Designing a nanobody against a Polymorphospora DinB-like protein

The surface covered by the nanobody lay on a DinB-like domain-containing protein from Polymorphospora. It combined a helical face, rich in histidines and acidic residues, with neighboring loops that carried aromatic and charged side chains.

Target sequence: MTTKCDKCGYGYHEVKSPELANRIRAFGPLFRGVLVGVDPRIVHRRPAPDEYSAIENVLHVADVMRQQHNRIWLMLVHDEPEVVPVPGDDSLVNAAYQNFDLETALDGLTEASTALADAIEDLRDEEWSYTAVLHFPYRSVRNIDWVVRDAIHEGVHHLIDTRRSLTP

Starting nanobody sequence: QVQLVESGGGLVQPGGRLRLSCAASGFGGYIKYMQWYRQSPGTERELVAAIHNGDGEIDYGDSVKGRFTISRDNAKTTVYLEMNSLKPEDTATYYCSAVQYLKRYWGRGTQVTVSS

Backbone model:
Amino acid sequence: MTTKCDKCGYGYHEVKSPELANRIRAFGPLFRGVLVGVDPRIVHRRPAPDEYSAIENVLHVADVMRQQHNRIWLMLVHDEPEVVPVPGDDSLVNAAYQNFDLETALDGLTEASTALADAIEDLRDEEWSYTAVLHFPYRSVRNIDWVVRDAIHEGVHHLIDTRRSLTP
Amino acid sequence: QVQLVESGGGLVQPGGRLRLSCAASGFGGYIKYMQWYRQSPGTERELVAAIHNGDGEIDYGDSVKGRFTISRDNAKTTVYLEMNSLKPEDTATYYCSAVQYLKRYWGRGTQVTVSS
Repeated sequence: MTTKCDKCGYGYHEVKSPELANRIRAFGPLFRGVLVGVDPRIVHRRPAPDEYSAIENVLHVADVMRQQHNRIWLMLVHDEPEVVPVPGDDSLVNAAYQNFDLETALDGLTEASTALADAIEDLRDEEWSYTAVLHFPYRSVRNIDWVVRDAIHEGVHHLIDTRRSLTP
Repeated sequence: QVQLVESGGGLVQPGGRLRLSCAASGFGGYIKYMQWYRQSPGTERELVAAIHNGDGEIDYGDSVKGRFTISRDNAKTTVYLEMNSLKPEDTATYYCSAVQYLKRYWGRGTQVTVSS
């Protein structure tokens, strides 16, 4: 007895949403589309000292996708793991001050988003409820569903910030 | 320059009410969380309430659940703390906090004193 649909290729386990994985996978093309043809000086310009430039937003979202992917992996292999806070000022602030090539940054985002999306597509229904204790910005218990949706929310809002950074 | 400015603190009798406000300015991008913390002398700062600006998700500290309410304006640059049924143990300096990117910012605080 086969449990796989011949027309769509999905297994019959209840995946929360193929839409969630597709939304994450779309961030690479979305950021690339916003930044095509933009003057490199504008791409690297911070609109204000405490605001990310377009390329810093791309680098940040890529890091979020990698961090959320790593969190999911920990949650699948451990029972409610304690997730140690990432040193935010050192890792992301230093990445923000590096002069990354835009194409390299966009490739990194596509790679990180695709890897996370692929991992999400492999989740069984019960795995979405697996939990971890997160410590930033405060101690909270979150499940994989929240971790995935948080990654999407980060991508959406930083895409908005990216568009804003391109206008004088 | 980034600023968080609290207001609305004061002296109130037990059972009373206060409403705190926190205005954020100088933030040029998405503010992921806005939060209230409090600290009494000799103690660590503790979370009172937090709101996630993306989806409006709200968390409260155990000691204030059911008595305090966090809310925000439509622009998501001002956060409020409605404090009801105030007790002497709610006496503290109340601090606004914002999280942008992976960096946390603090206001200077506003004093709340609950005393007969």

All structures and binding effects here were computed, and experiments might show something different. Residues are numbered sequentially along each chain, not by an antibody scheme. Each candidate carried nanobody substitutions made on the incumbent, the best design up to that point, and was compared with it.

1. Y30N replaced an aromatic residue in CDR1 with a small polar one. The starting design had no reliable placement on the target, so the contacts of Y30 were unknown. The bottom line was poorer predicted binding. The variant could not be placed reliably either, leaving no structural explanation, and the starting design remained the incumbent.

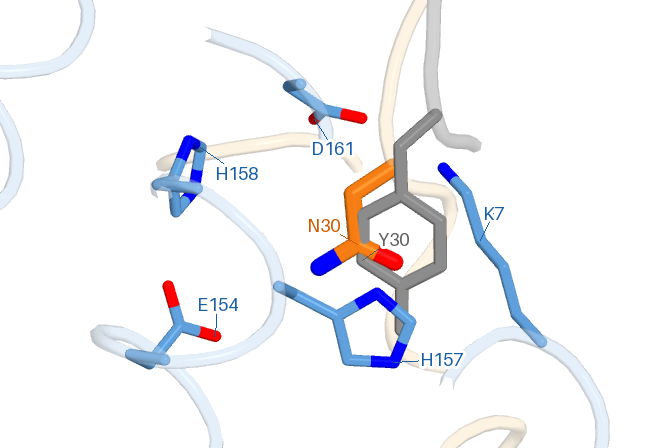
Y30N is shown with target K7, E154, H157, H158 and D161, with the old side chain gray, the new one orange and target residues blue. Only one of the repeated predictions is pictured each time, with dashes for its possible hydrogen bonds; the text counts only contacts that most of the models share.

2. Q100R put a positive charge into CDR3, where the glutamine's contacts were likewise unknown. This variant was predicted to bind better and became the incumbent. The nanobody now had a credible pose, with R100 forming salt bridges to target E51 and D161. A long, basic side chain probably helped anchor the loop against this acidic patch.

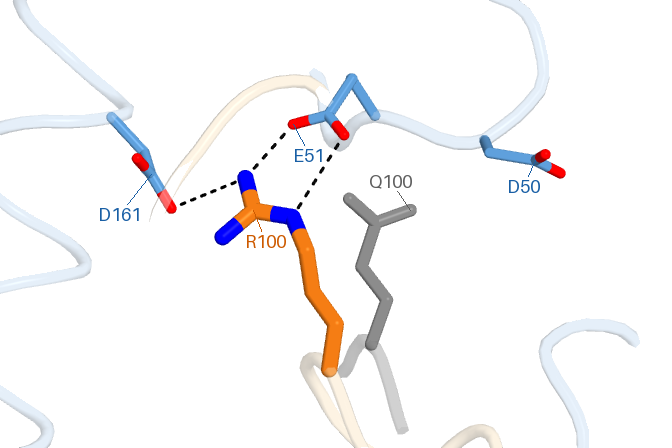
Q100R is shown with target D50, E51 and D161.

3. Y33W in CDR1 came together with R104Q in CDR3. Y33 had rested on target P137 and Y138, while R104 had packed against P137 and hydrogen-bonded to its backbone. The pair was annotated as affinity-enhancing in the model, and both substitutions were carried forward. W33 kept the same partners, and Q104 lay against target F136. A broader ring may have covered this nonpolar loop better, but neither substitution was tested alone, so the credit cannot be divided.

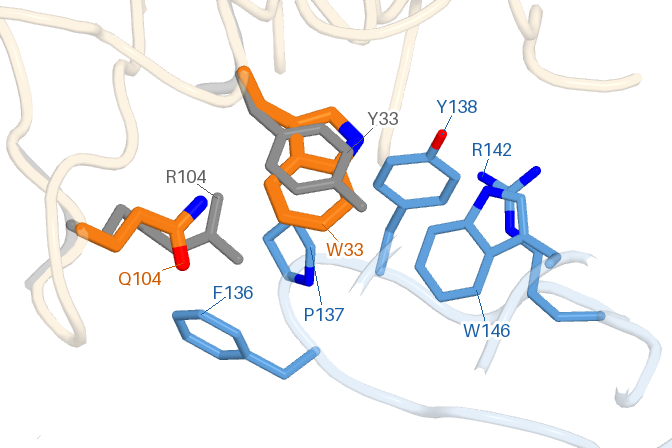
Y33W and R104Q are shown with target F136, P137, Y138, R142 and W146.

4. G54A added a methyl group in CDR2, where the glycine had only grazed target T3, K4, C5, Y10, Y12 and H153. On balance, predicted binding was essentially unaffected. A54 packed against target Y12 and H153, so there seemed to be room for a methyl but little to gain from it. The incumbent kept its glycine.

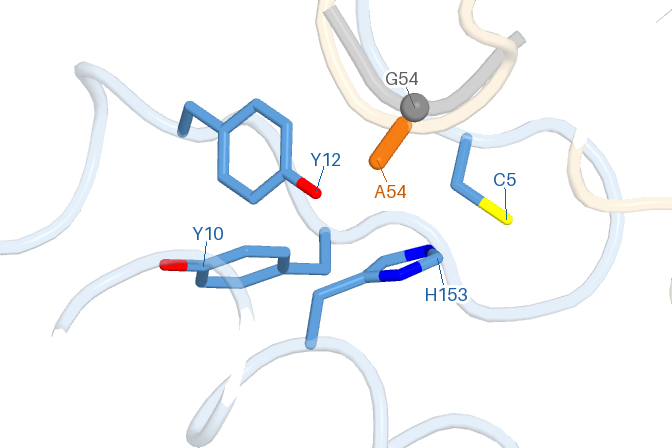
G54A is shown with target C5, Y10, Y12 and H153.

5. Y30F removed the hydroxyl from a CDR1 ring that lay against target C5, K7, H153 and H157. The variant was predicted to bind about as well as the incumbent and was not adopted. F30 retained all of those contacts, suggesting that the ring did most of the work at this position.

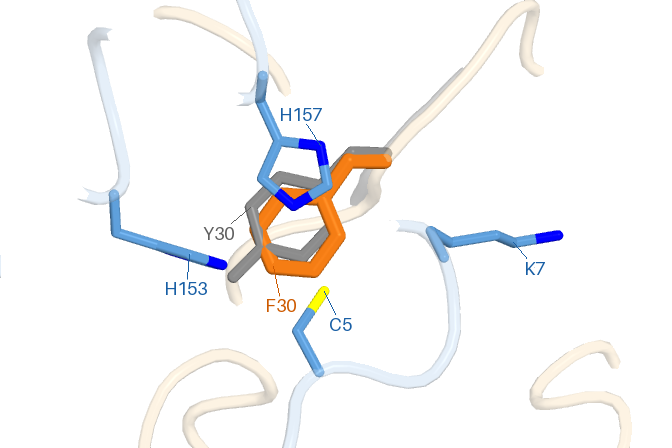
Y30F is shown with target C5, K7, H153 and H157.

6. G28I introduced a branched side chain in CDR1, at a glycine whose backbone hydrogen-bonded to target E51 and R164. The prediction marked it as strongly affinity-reducing, and it was dropped. No dependable pose remained. Glycine permits close approaches and backbone angles that isoleucine cannot easily match, and either may have been needed here.

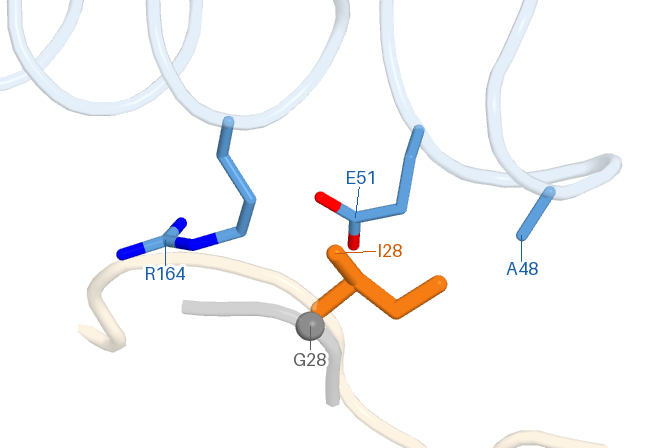
G28I, laid onto the incumbent's pose, is shown with target A48, E51 and R164.

7. V99A shortened a CDR3 side chain that packed against target F136 and P137. The net result was poorer predicted binding, so valine stayed. A99 touched the same residues but probably filled the space less fully. Contacts also shifted elsewhere: nanobody R100 lost its salt bridge to target D161, and nanobody D55 replaced D59 as the partner of target R142.

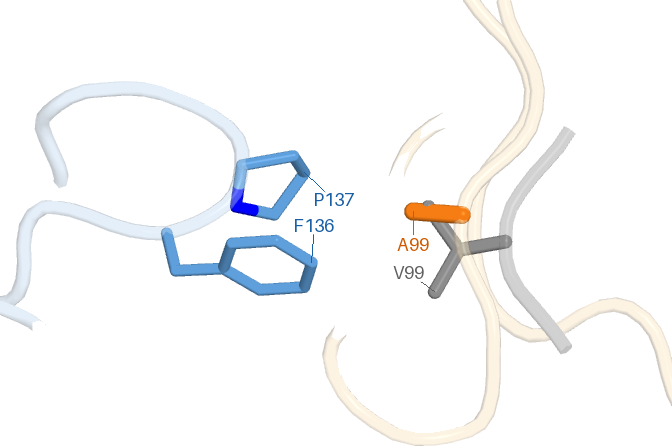
V99A is shown with target F136 and P137.

8. G29N in CDR1 was paired with G54V in CDR2. G29 had brushed target E51 and R164, and G54 had sat lightly near target Y12, H153 and their neighbors. The modelled interface bound worse, and neither substitution was kept. N29 packed on target R164 and V54 on H153, but nanobody G28 lost its backbone hydrogen bonds and R100 its salt bridge to target E51. Added bulk may have displaced the loops, though either substitution could have been responsible.

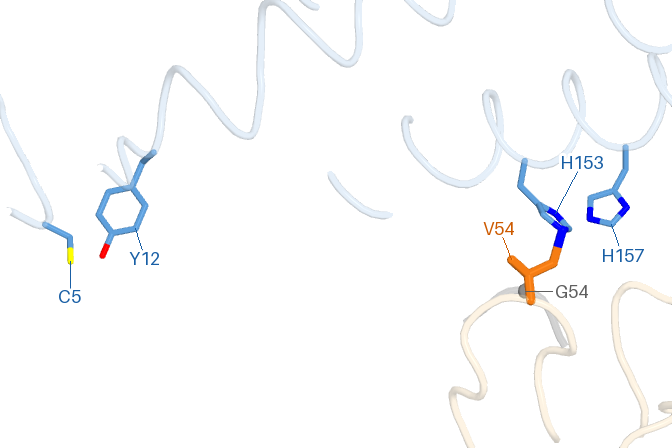
G54V is shown with target C5, Y12, H153 and H157.

9. G28E and Y30S both altered CDR1. The glycine backbone had bonded to target E51 and R164, and the tyrosine had covered target C5, K7, H153 and H157. Together they were rated strongly affinity-reducing in the prediction and were discarded. The nanobody no longer had a reliable placement. An acid near target E51 and the loss of the ring were both plausible causes, which this candidate could not separate.

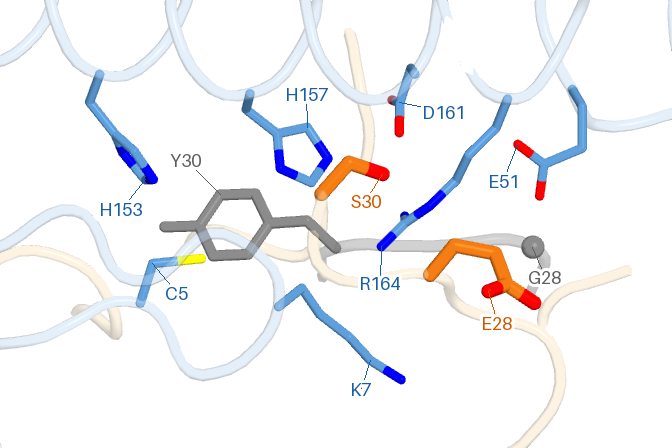
G28E and Y30S are shown with target C5, K7, E51, H153, H157, D161 and R164.

10. G29R placed a long, basic side chain at the CDR1 glycine that had skimmed target E51 and R164. The bottom line was weaker predicted binding, and the incumbent stood. R29 packed against target R164, bringing like charges together. Nanobody G28 lost its backbone hydrogen bonds, and R100 its salt bridge to target D161. Repulsion may have contributed, but G28 had also lost those bonds in the candidate carrying neutral N29, which hints at crowding.

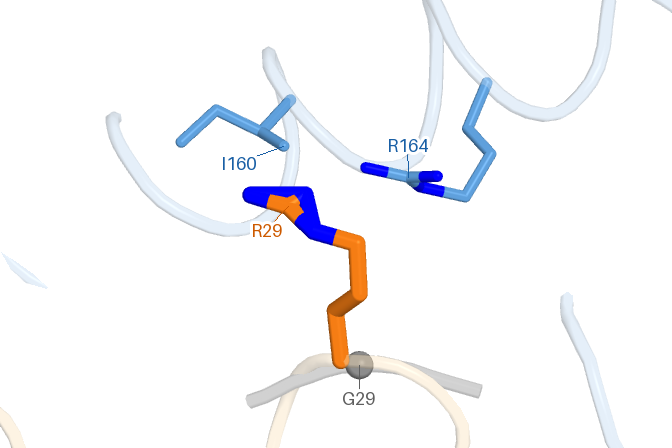
G29R is shown with target I160 and R164.

11. G54D put an acid at the CDR2 glycine that lay loosely beside target Y12 and H153. This variant was predicted to bind worse and was set aside. D54 packed against both residues and hydrogen-bonded to H153, but it also sat close to target D150. Nanobody G28 lost its bond to target R164, and R100 its bridge to D161. Since alanine had been tolerated, the negative charge or extra size probably outweighed the new hydrogen bond.

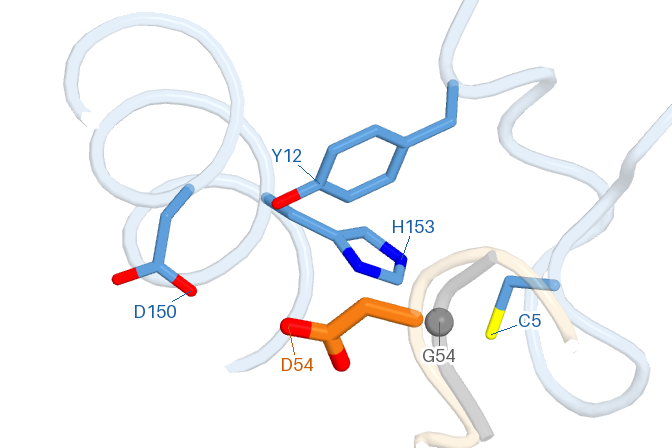
G54D is shown with target C5, Y12, D150 and H153.

12. Y101F removed the hydroxyl from a CDR3 tyrosine that hydrogen-bonded to target E51 and D161 and packed against target E51, Y52 and H158. The model classed it as affinity-reducing, and tyrosine was retained. F101 still touched target Y52 and H158 but lost the contacts with both acids. The same chemical change had been neutral at position 30, so the hydroxyl probably mattered here because it had polar partners.

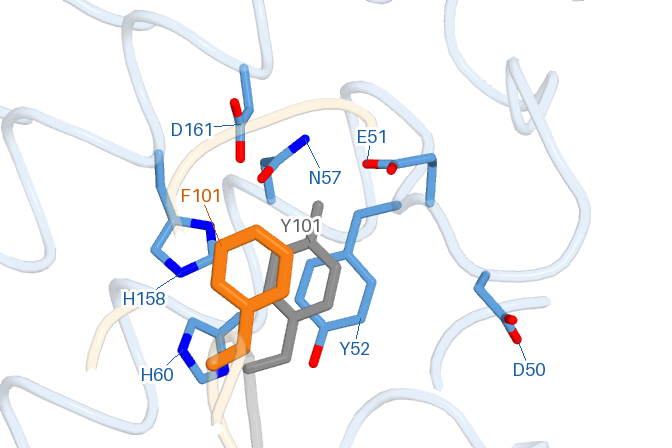
Y101F is shown with target D50, E51, Y52, N57, H60, H158 and D161.

13. H52Y enlarged a CDR2 ring that had packed against target Y12. The upshot was improved predicted binding, and this candidate became the incumbent. Nanobody Y52 kept that contact, reached target W146 and hydrogen-bonded to D150, probably because tyrosine could span both the aromatic residues and the acid. Elsewhere, nanobody R100 moved from target E51 and D161 to D50, K103 met target D90, and G28 lost its bond to target R164.

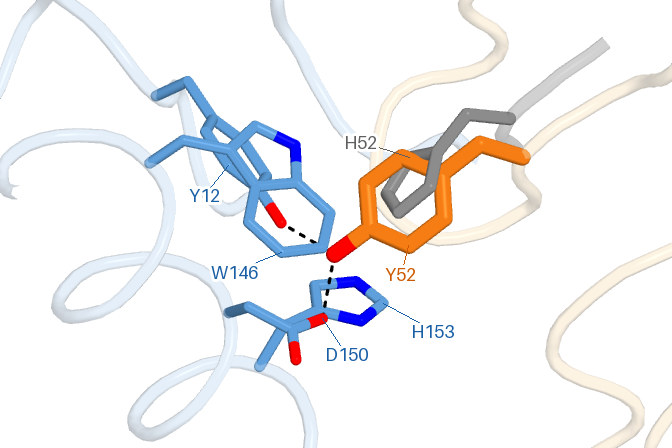
H52Y is shown with target Y12, W146, D150 and H153.

14. R100W exchanged the CDR3 arginine for a bulky, neutral ring. R100 had engaged target D50 through a salt bridge, packing and a hydrogen bond to its backbone. The variant was predicted to bind far worse and was rejected. It had no trustworthy pose, consistent with the idea that a positive charge here helped position the nanobody.

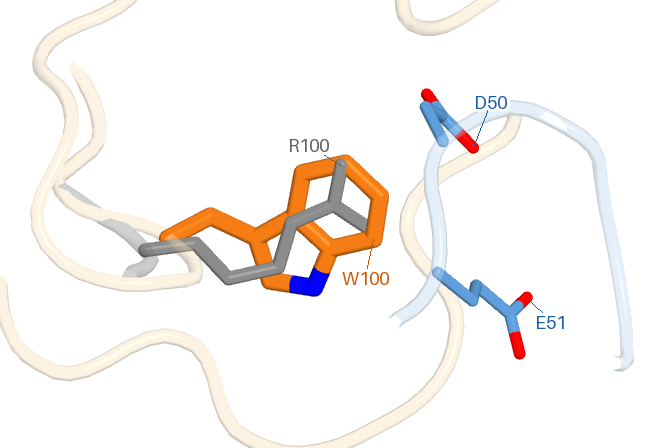
R100W, laid onto the incumbent's pose, is shown with target D50 and E51.

15. G56Y added a large ring in CDR2, where the glycine had made only slight contact with target T2. Its computed effect was strongly affinity-reducing, so glycine stayed. Y56 packed against target T3, Y12 and H13 and hydrogen-bonded to H13. However, nanobody Y52 lost its packing on target Y12 and W146, and K32 its packing on target E154. The new ring appeared to gain its contacts by disrupting more useful ones.

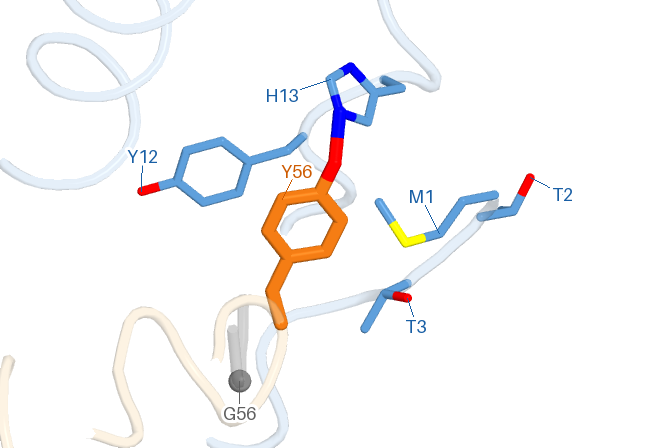
G56Y is shown with target M1, T2, T3, Y12 and H13.

16. G28S in CDR1 accompanied R100E in CDR3. The G28 backbone had hydrogen-bonded to target E51, and R100 had been paired with target D50. Overall, predicted binding was much poorer, and the incumbent was unchanged. S28 still bonded to target E51, but E100 found no stable partner, and nanobody Y101 shifted away from target Y52. Charge reversal beside an acidic loop was a likely cause, although a cost from the serine could not be excluded.

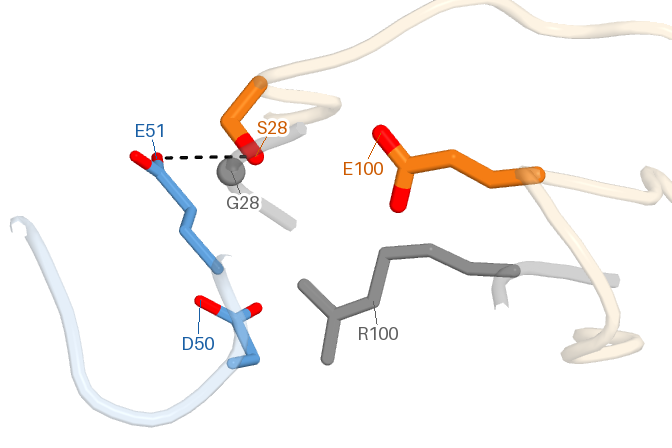
G28S and R100E are shown with target D50 and E51.

17. D55Y replaced a CDR2 aspartate that had rested against target T3 and Y12. The resulting interface was predicted to bind worse, and the substitution was not kept. Y55 lay against target W146 and R149 instead, while nanobody R100 lost its packing on target D50 and G28 regained its bond to target R164. The ring may have been too large for the original niche, though the contacts did not clearly explain the loss.

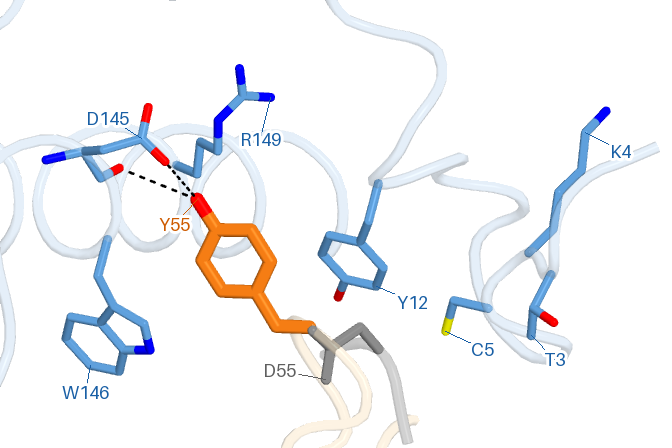
D55Y is shown with target T3, K4, C5, Y12, D145, W146 and R149.

The best design overall was candidate 13, carrying Y33W, H52Y, Q100R and R104Q. It had a confidently modelled interface and was predicted to bind far better than the starting nanobody.

Final nanobody sequence: QVQLVESGGGLVQPGGRLRLSCAASGFGGYIKWMQWYRQSPGTERELVAAIYNGDGEIDYGDSVKGRFTISRDNAKTTVYLEMNSLKPEDTATYYCSAVRYLKQYWGRGTQVTVSS

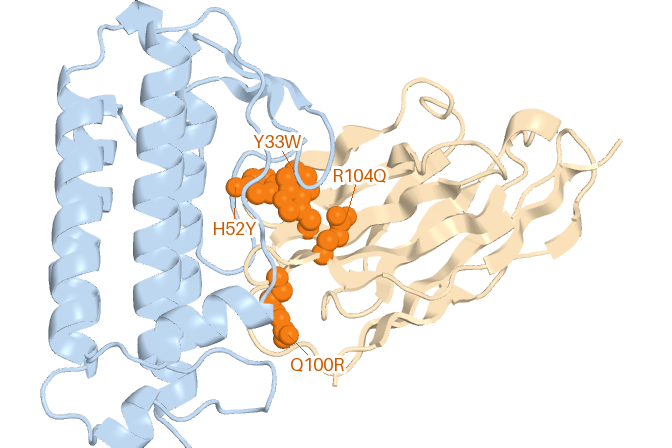
The whole final complex is shown with the target pale blue, the nanobody pale orange and the side chains that differ from the start as orange spheres.

The predictions favored a binder that met the target's acids with basic or hydrogen-bonding side chains. That meant arginine at nanobody position 100 beside target D50 and E51, and tyrosine rather than phenylalanine at 101. In the final model, nanobody K32 also paired with target D150 and E154, though it was never varied.

Aromatic and nonpolar packing carried much of the remaining interface. The models favored tyrosine at nanobody position 52 against target Y12, W146 and D150, and either tyrosine or phenylalanine at 30 against target H153 and H157. Over the target loop from F136 to Y138, they preferred valine to alanine at 99, along with W33 and Q104 as a pair.

The predictions also favored keeping glycine at nanobody positions 28, 29 and 56, and glycine or alanine at 54. The changes to avoid were bulk at those positions or at 55, like charges near target D150 or R164, and loss of the positive charge at 100. New contacts often came with poorer predicted binding when established ones were lost in the exchange.